Client: The target is a GH18 domain-containing protein from Bacteroidota, possibly just one domain of it: MFPDTFIALNPDKDYKPTSADSVQLYVTQLPSKPYHEIGILYISTKTNRYDAGVVNQNLAILKKVAAKHGADAIIRLDVTDFNIKGVAVSWE

The starting binder is a nanobody, numbered sequentially rather than by an antibody scheme: QVQLQESGGGLVQAGGSLRLSCAASRSNLEPWQINWYRQPPGMQRELVATIYDDDITLYADSVKGRFTISRDRARNTVYLQMNSLKPEDTGVYYCNARTIGAFRASMEQYWGQGTQVTVSS

In silico complex, binder last:
Amino acid sequence: MFPDTFIALNPDKDYKPTSADSVQLYVTQLPSKPYHEIGILYISTKTNRYDAGVVNQNLAILKKVAAKHGADAIIRLDVTDFNIKGVAVSWE
Amino acid sequence: QVQLQESGGGLVQAGGSLRLSCAASRSNLEPWQINWYRQPPGMQRELVATIYDDDITLYADSVKGRFTISRDRARNTVYLQMNSLKPEDTGVYYCNARTIGAFRASMEQYWGQGTQVTVSS
């Protein structure tokens, strides 16, 4: 089981879960299709050192958490030595 | 079970300031992620600010630069300093605590009863 780090922007709204494999990642670009933000994702790595294997595992966790809460994509994805954060969005 | 009590709400004129407090009983807030939500009149609750267990903070765009969330670990309390208040900030403000850690994270969260904030023009 992985930690559910999702913070709902609107806790009274329900979203149908999506598939983790379908969640798209956006770092610097924003999606060109219409979307709305549904939540915030955050994982603390508790390390001072970049490790590609840890980053890949944490990204997979973020996609699973985002999909569980109805996301189609994660935008503004920010990866540092200490944390990974992004905004979960749903296509309109 | 965590019990949360918000305080510090009230009536204030636009441009004024208020400081909300969220205090816990029966549990230490330190390992919890604390969120402030607000419910404007006739609307659903919306996220205002978040402070994680490592004290990283995030804010809704509508309050950035005006609101500051902080934690006083010694007093087991989280604060929301609200400056440059606008009529649009009117609503009931709720403290929300949830766990992130452990193998059953996200399964526990708790809400306070809310405190009314009214910003008059």

How does it sit?

Consultant: Its framework lies along the target's N-terminal stretch. Binder Tyr37 hydrogen-bonds to the backbone of target Ala8, and Leu47 pairs backbones with Leu9. Binder Arg45 forms a salt bridge with Asp12 and, like Tyr37 and Trp111, packs against Pro11. CDR2 covers the target's strand residues Ile40 and Tyr42, while Arg98 in CDR3 reaches Asp4 and Phe6. All structures and binding effects here are computed and would need experiments to confirm them.

Client: In the binder, CDR1's Asn35 grazes target Ile7, and CDR2's Tyr52 rests on Tyr42. True or false: Asn35Ala/Tyr52Arg strengthens binding.

Consultant: False; predicted binding is essentially unchanged. Ala35 makes no lasting contact, Arg52 still rests on Tyr42, and binder Trp32 gains contact with Asp4. Arginine's long side chain may substitute for the ring, though the two replacements could also offset each other.

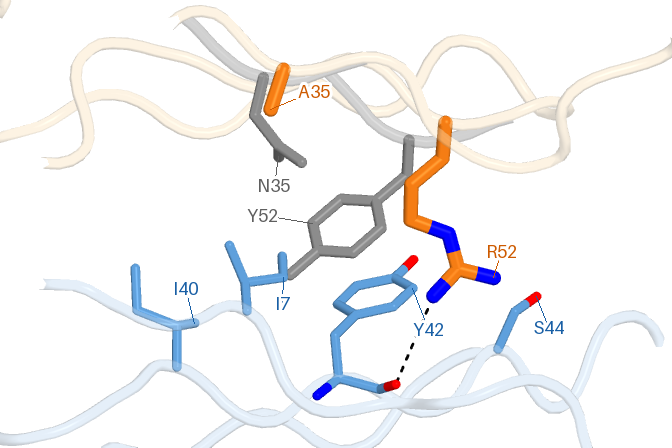
Asn35Ala/Tyr52Arg near target Ile7, Ile40 and Tyr42, with old side chains gray, new ones orange and target residues blue. In every panel, a dashed line is a polar contact in that particular model; a bond that most other predictions lack is treated as absent in the text.

Client: Ser106 in CDR3 has no lasting target contact. How would you characterise the impact of Ser106Tyr on the bound state?

Consultant: The modelled bound state is about as stable as before. The larger ring finds no partner either.

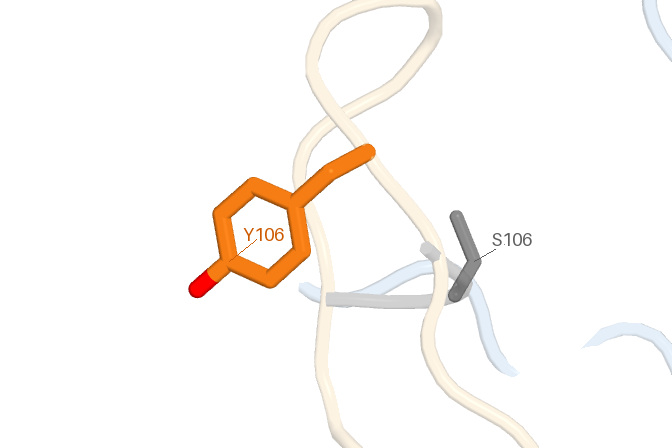
Ser106Tyr, with no target residue close enough to show.

Client: Leu58 in CDR2 leans on target Ile40. Tell me whether the Leu58Phe variant gains or loses affinity.

Consultant: It gains predicted affinity and becomes the current lead. Phe58 keeps Ile40 and also reaches Tyr42 and Lys85, while binder Asn35 settles against Ile7. A broad aromatic ring probably covers this largely hydrophobic strand surface better than leucine does.

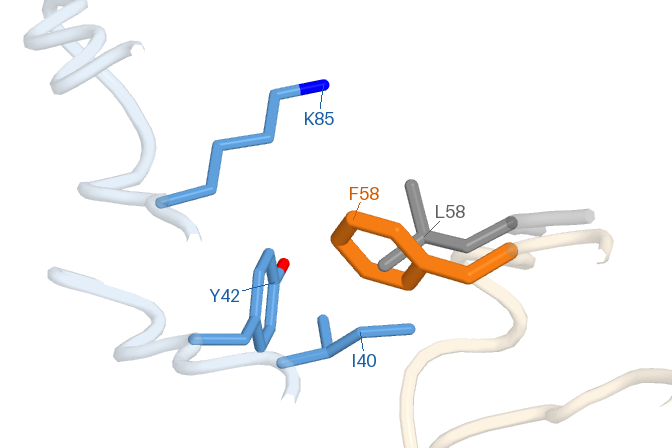
Leu58Phe beside target Ile40, Tyr42 and Lys85.

Client: In CDR3, Phe103 has no regular partner and Arg104 only brushes target Met1. Does Phe103Ser/Arg104Leu do anything to binding at all?

Consultant: Not really; it is predicted to be neutral. Neither new residue holds onto the target, which suggests that the ring and the charge were contributing little.

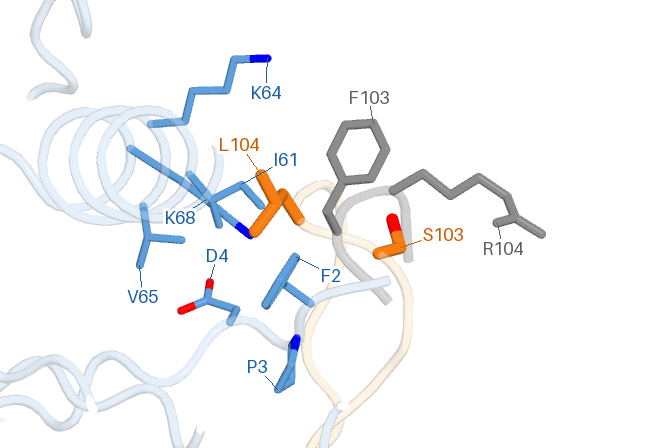
Phe103Ser/Arg104Leu with target residues including Phe2, Pro3 and Asp4.

Client: Were the binder to carry Phe103Tyr at that same unengaged position, how would it fare against the current lead?

Consultant: Likely on par, by the prediction. The added hydroxyl could form a hydrogen bond, but finds no steady partner on the target.

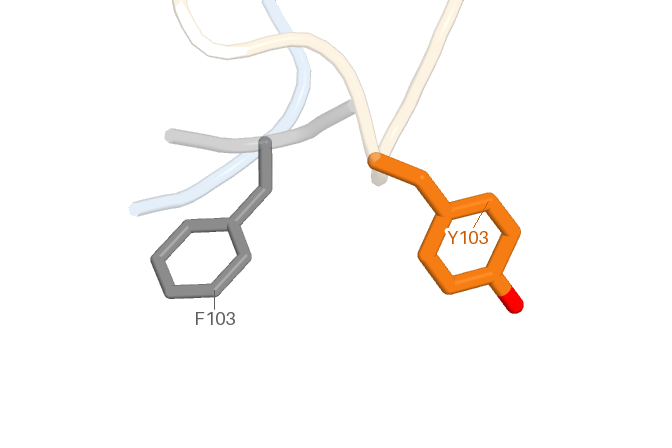
Phe103Tyr, with no target residue in range.

Client: How is binding affected by Phe103Ser alone, removing that ring?

Consultant: It isn't, really, in the model. Serine also stays clear of the target, so the ring appears dispensable.

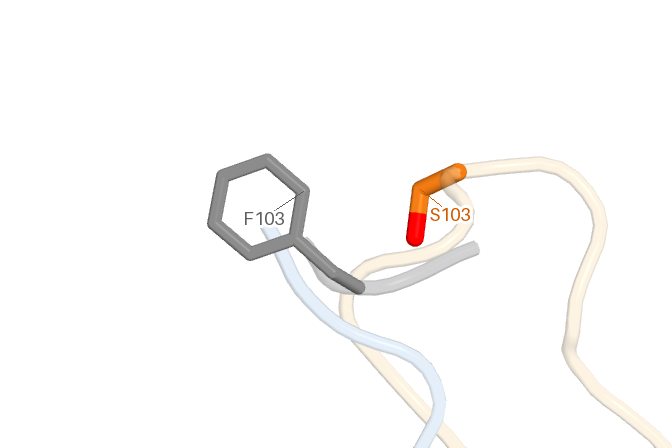
Phe103Ser, with no target residue near enough to draw.

Client: Binder Asn35 now lies against target Ile7, while Gly101 in CDR3 makes no sustained contact. True or false: Asn35Glu/Gly101Arg strengthens binding.

Consultant: False; predicted binding is far weaker, and there is no reliable pose to read contacts from. A charged glutamate may be unwelcome beside hydrophobic Ile7, or losing glycine's flexibility may distort CDR3. This variant cannot separate the two.

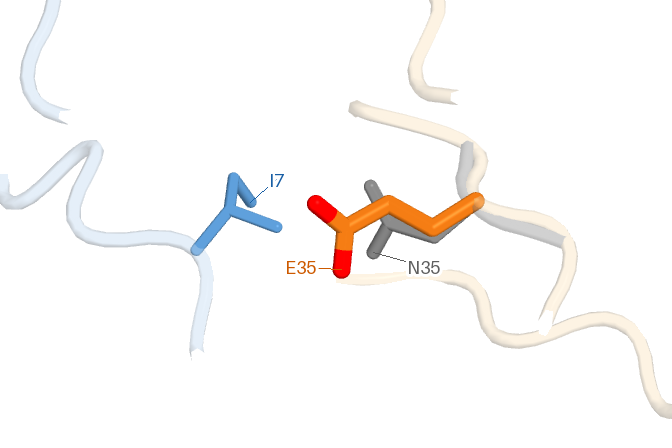
An overlay of Asn35Glu beside target Ile7.

Client: Ile56 in CDR2 sits on target Tyr42. Binder Arg98 hydrogen-bonds to the backbone of Phe6 and lies against Ile7. What impact does Ile56Arg/Arg98Ile have on the bound state?

Consultant: It is predicted to be greatly destabilised, with no dependable placement of the binder. Isoleucine's side chain cannot supply arginine's hydrogen bond, and position 56 trades a compact hydrophobic group for a charge. Either or both could be responsible.

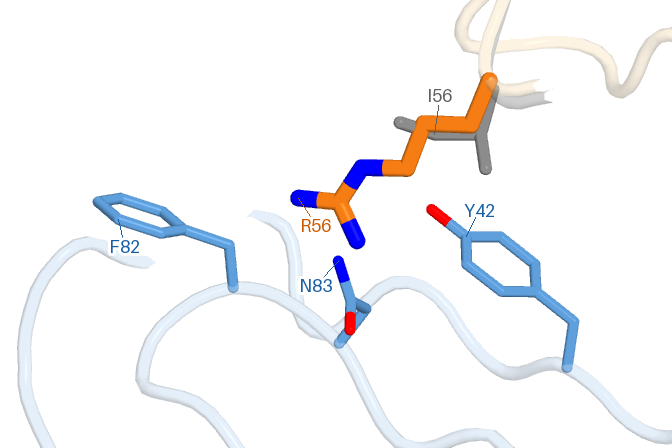
An overlay of Ile56Arg near target Tyr42, Phe82 and Asn83.

Client: Neither Ala102 nor Phe103 in CDR3 engages the target. Does the Ala102Asn/Phe103Lys variant gain or lose affinity?

Consultant: Neither; computed affinity is about the same. Asn102 skims target Pro3 and Lys103 lies against Met1. Contacts at the very end of a chain may be too mobile to count for much.

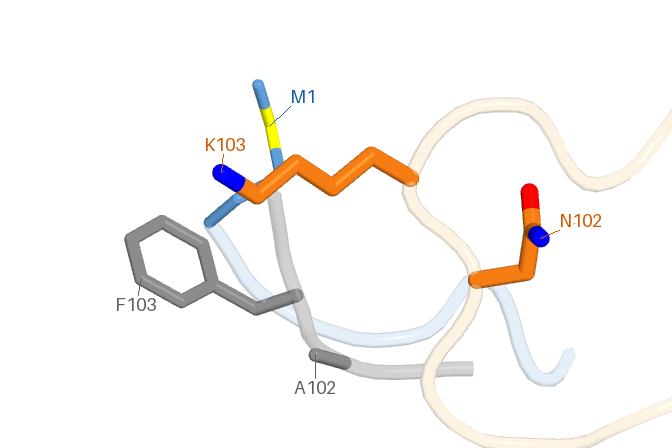
Ala102Asn/Phe103Lys beside target Met1.

Client: The current lead still has the unpartnered Phe103. Does Phe103His do anything to binding?

Consultant: No, it is neutral in the prediction. The smaller, more polar ring makes no stable contact either.

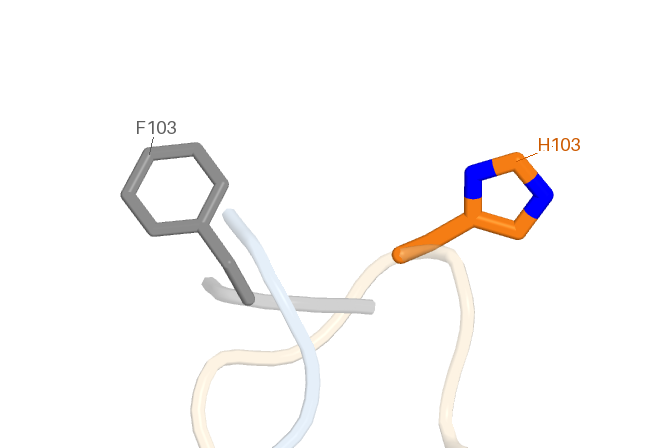
Phe103His, with no target residue within drawing distance.

Client: Back to binder Asn35, against target Ile7. How would a binder carrying Asn35Ser fare against the current lead?

Consultant: Likely better, according to the model, so it becomes the current lead, keeping Phe58. Ser35 only grazes Ile7, so added contact doesn't explain the gain. Perhaps a small polar side chain fits more comfortably than an amide. Alanine brought no gain earlier, but came paired with another replacement.

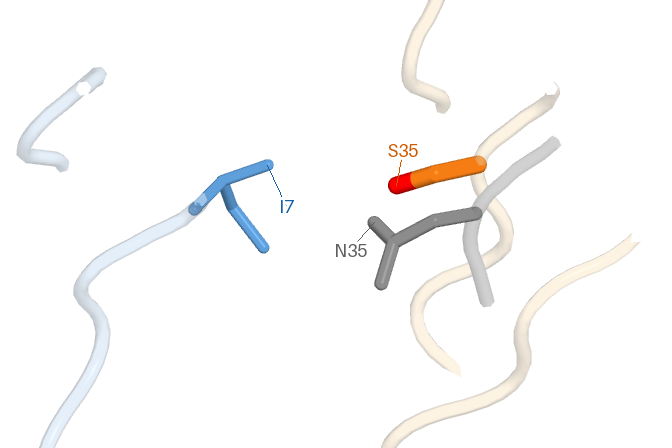
Asn35Ser beside target Ile7.

Client: Binder Tyr52 now touches both Ile7 and Tyr42 on the target. How is binding affected by Tyr52Val?

Consultant: Hardly at all, as computed. Val52 keeps only Tyr42, and binder Asp54 loses its hydrogen bond and packing with that residue. Meanwhile Phe58, whose contacts shift between models, picks up Ile7 and Tyr42, which may compensate.

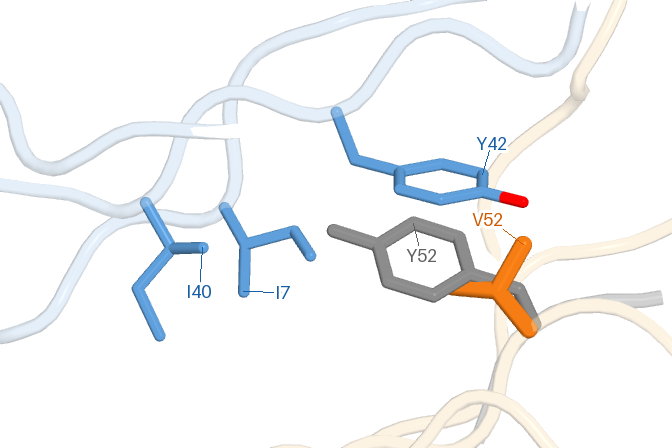
Tyr52Val near target Ile7, Ile40 and Tyr42.

Client: In the current lead, CDR2's Asp54 both hydrogen-bonds to and packs against target Tyr42. True or false: Asp54Leu strengthens binding.

Consultant: False; binding is predicted to weaken. Leu54 leaves Tyr42 and merely brushes target Lys46. The previous variant lost the same hydrogen bond without evident cost, so that may be only part of the reason. Aspartate may also suit the loop's shape, or the nearby lysine's charge, better than leucine.

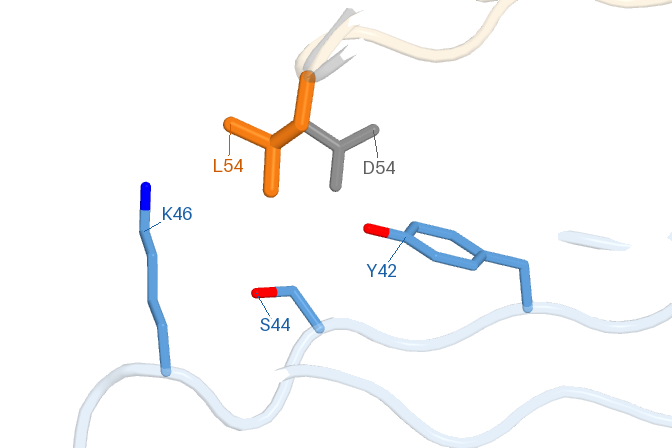
Asp54Leu near target Tyr42, Ser44 and Lys46.

Client: Ile100 in CDR3 lightly touches target Pro3. How would you describe the impact of Ile100Glu on the bound state?

Consultant: Its predicted stability is essentially unaltered. Glu100 makes no steady contact, while binder Arg98 gains a salt bridge with target Asp4. That brings no net benefit, perhaps because exposed charge pairs compete with water.

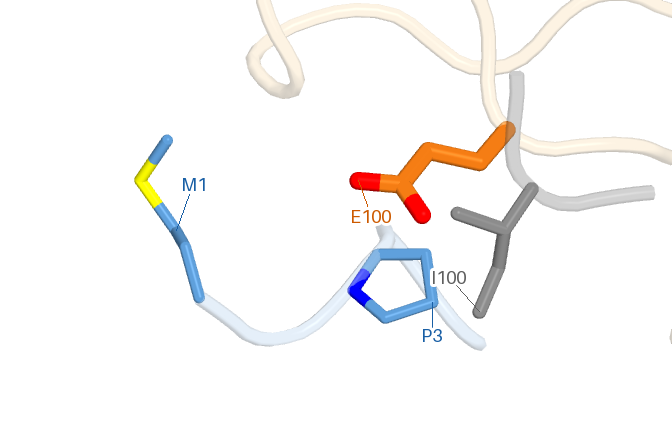
Ile100Glu near target Met1 and Pro3.

Client: Binder Ser35 just grazes target Ile7. Tell me whether Ser35Thr gains or loses affinity.

Consultant: It loses affinity in the prediction. Thr35 touches Ile7 just as lightly, so the contacts offer no explanation. Threonine keeps the hydroxyl but adds a methyl branch, which may crowd a tight spot.

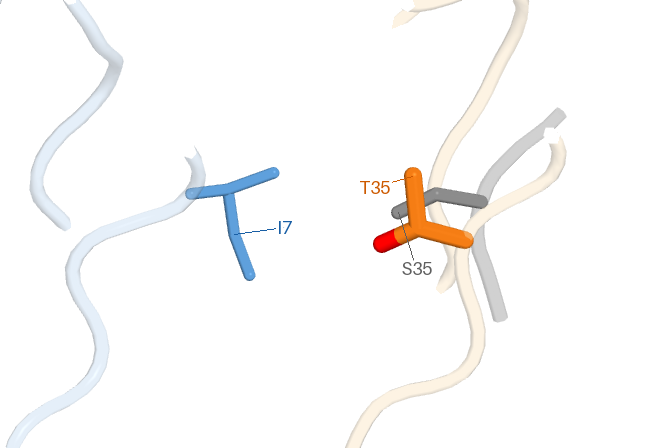
Ser35Thr beside target Ile7.

Client: Gln33 in CDR1 now only skims target Ile7, and Phe103 remains without a partner. Does Gln33Pro/Phe103Gly do anything to binding?

Consultant: Yes, it is predicted to strengthen it, and this becomes the current lead. Pro33 packs against target Asp4 and Ile7, though binder Arg98 loses a hydrogen bond to Asp4's backbone. Gly103 makes no lasting contact. Proline's compact ring may fit this surface and stiffen CDR1, but glycine could also alter CDR3, so neither replacement earns the credit alone.

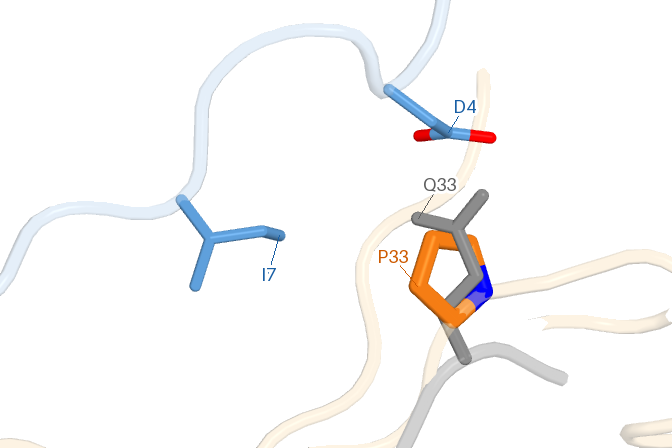
Gln33Pro beside target Asp4 and Ile7.

Client: Which design is best overall?

Consultant: That one, carrying Gln33Pro/Asn35Ser/Leu58Phe/Phe103Gly. It is predicted to bind far better than the starting design, with a confidently modelled interface.

Its sequence is: QVQLQESGGGLVQAGGSLRLSCAASRSNLEPWPISWYRQPPGMQRELVATIYDDDITFYADSVKGRFTISRDRARNTVYLQMNSLKPEDTGVYYCNARTIGAGRASMEQYWGQGTQVTVSS

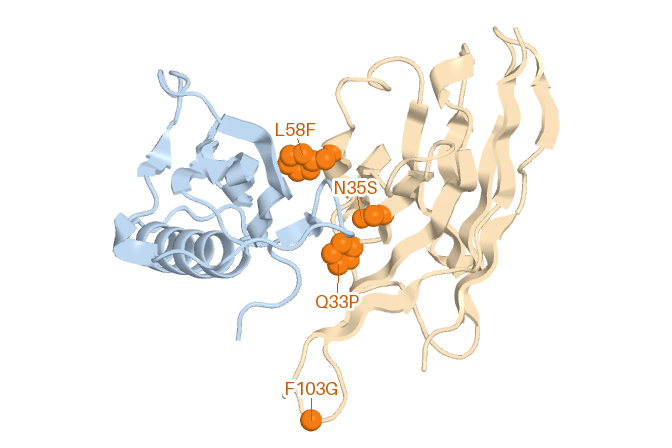
The whole final complex, with the target pale blue, the binder pale orange and side chains that differ from the start as orange spheres.

Client: So what does this target want from a binder?

Consultant: The predictions favor a framework that follows the target from Ile7 to Asp12. Binder Tyr37 and Leu47 bond to its backbone, Arg45 pairs with Asp12, and Trp111 packs against Pro11. These contacts appear in both the starting and final designs, though no replacement tests them.

Around target Ile7, the models favor a small serine at binder position 35 and, as one of a pair of replacements, proline at 33. Over Ile40 and Tyr42, they favor aromatic Phe58 and keeping Asp54, while position 52 can accept valine. Ile56 on Tyr42 and Arg98 on the Phe6 backbone are worth keeping, although they were only replaced together.

The predictions argue against threonine at 35, leucine at 54, and the pairs Asn35Glu/Gly101Arg and Ile56Arg/Arg98Ile. Single replacements at CDR3 positions 100, 103 and 106 change little, so the modelled opportunities lie mainly in a closer fit to the target's strands around Ile7, Ile40 and Tyr42.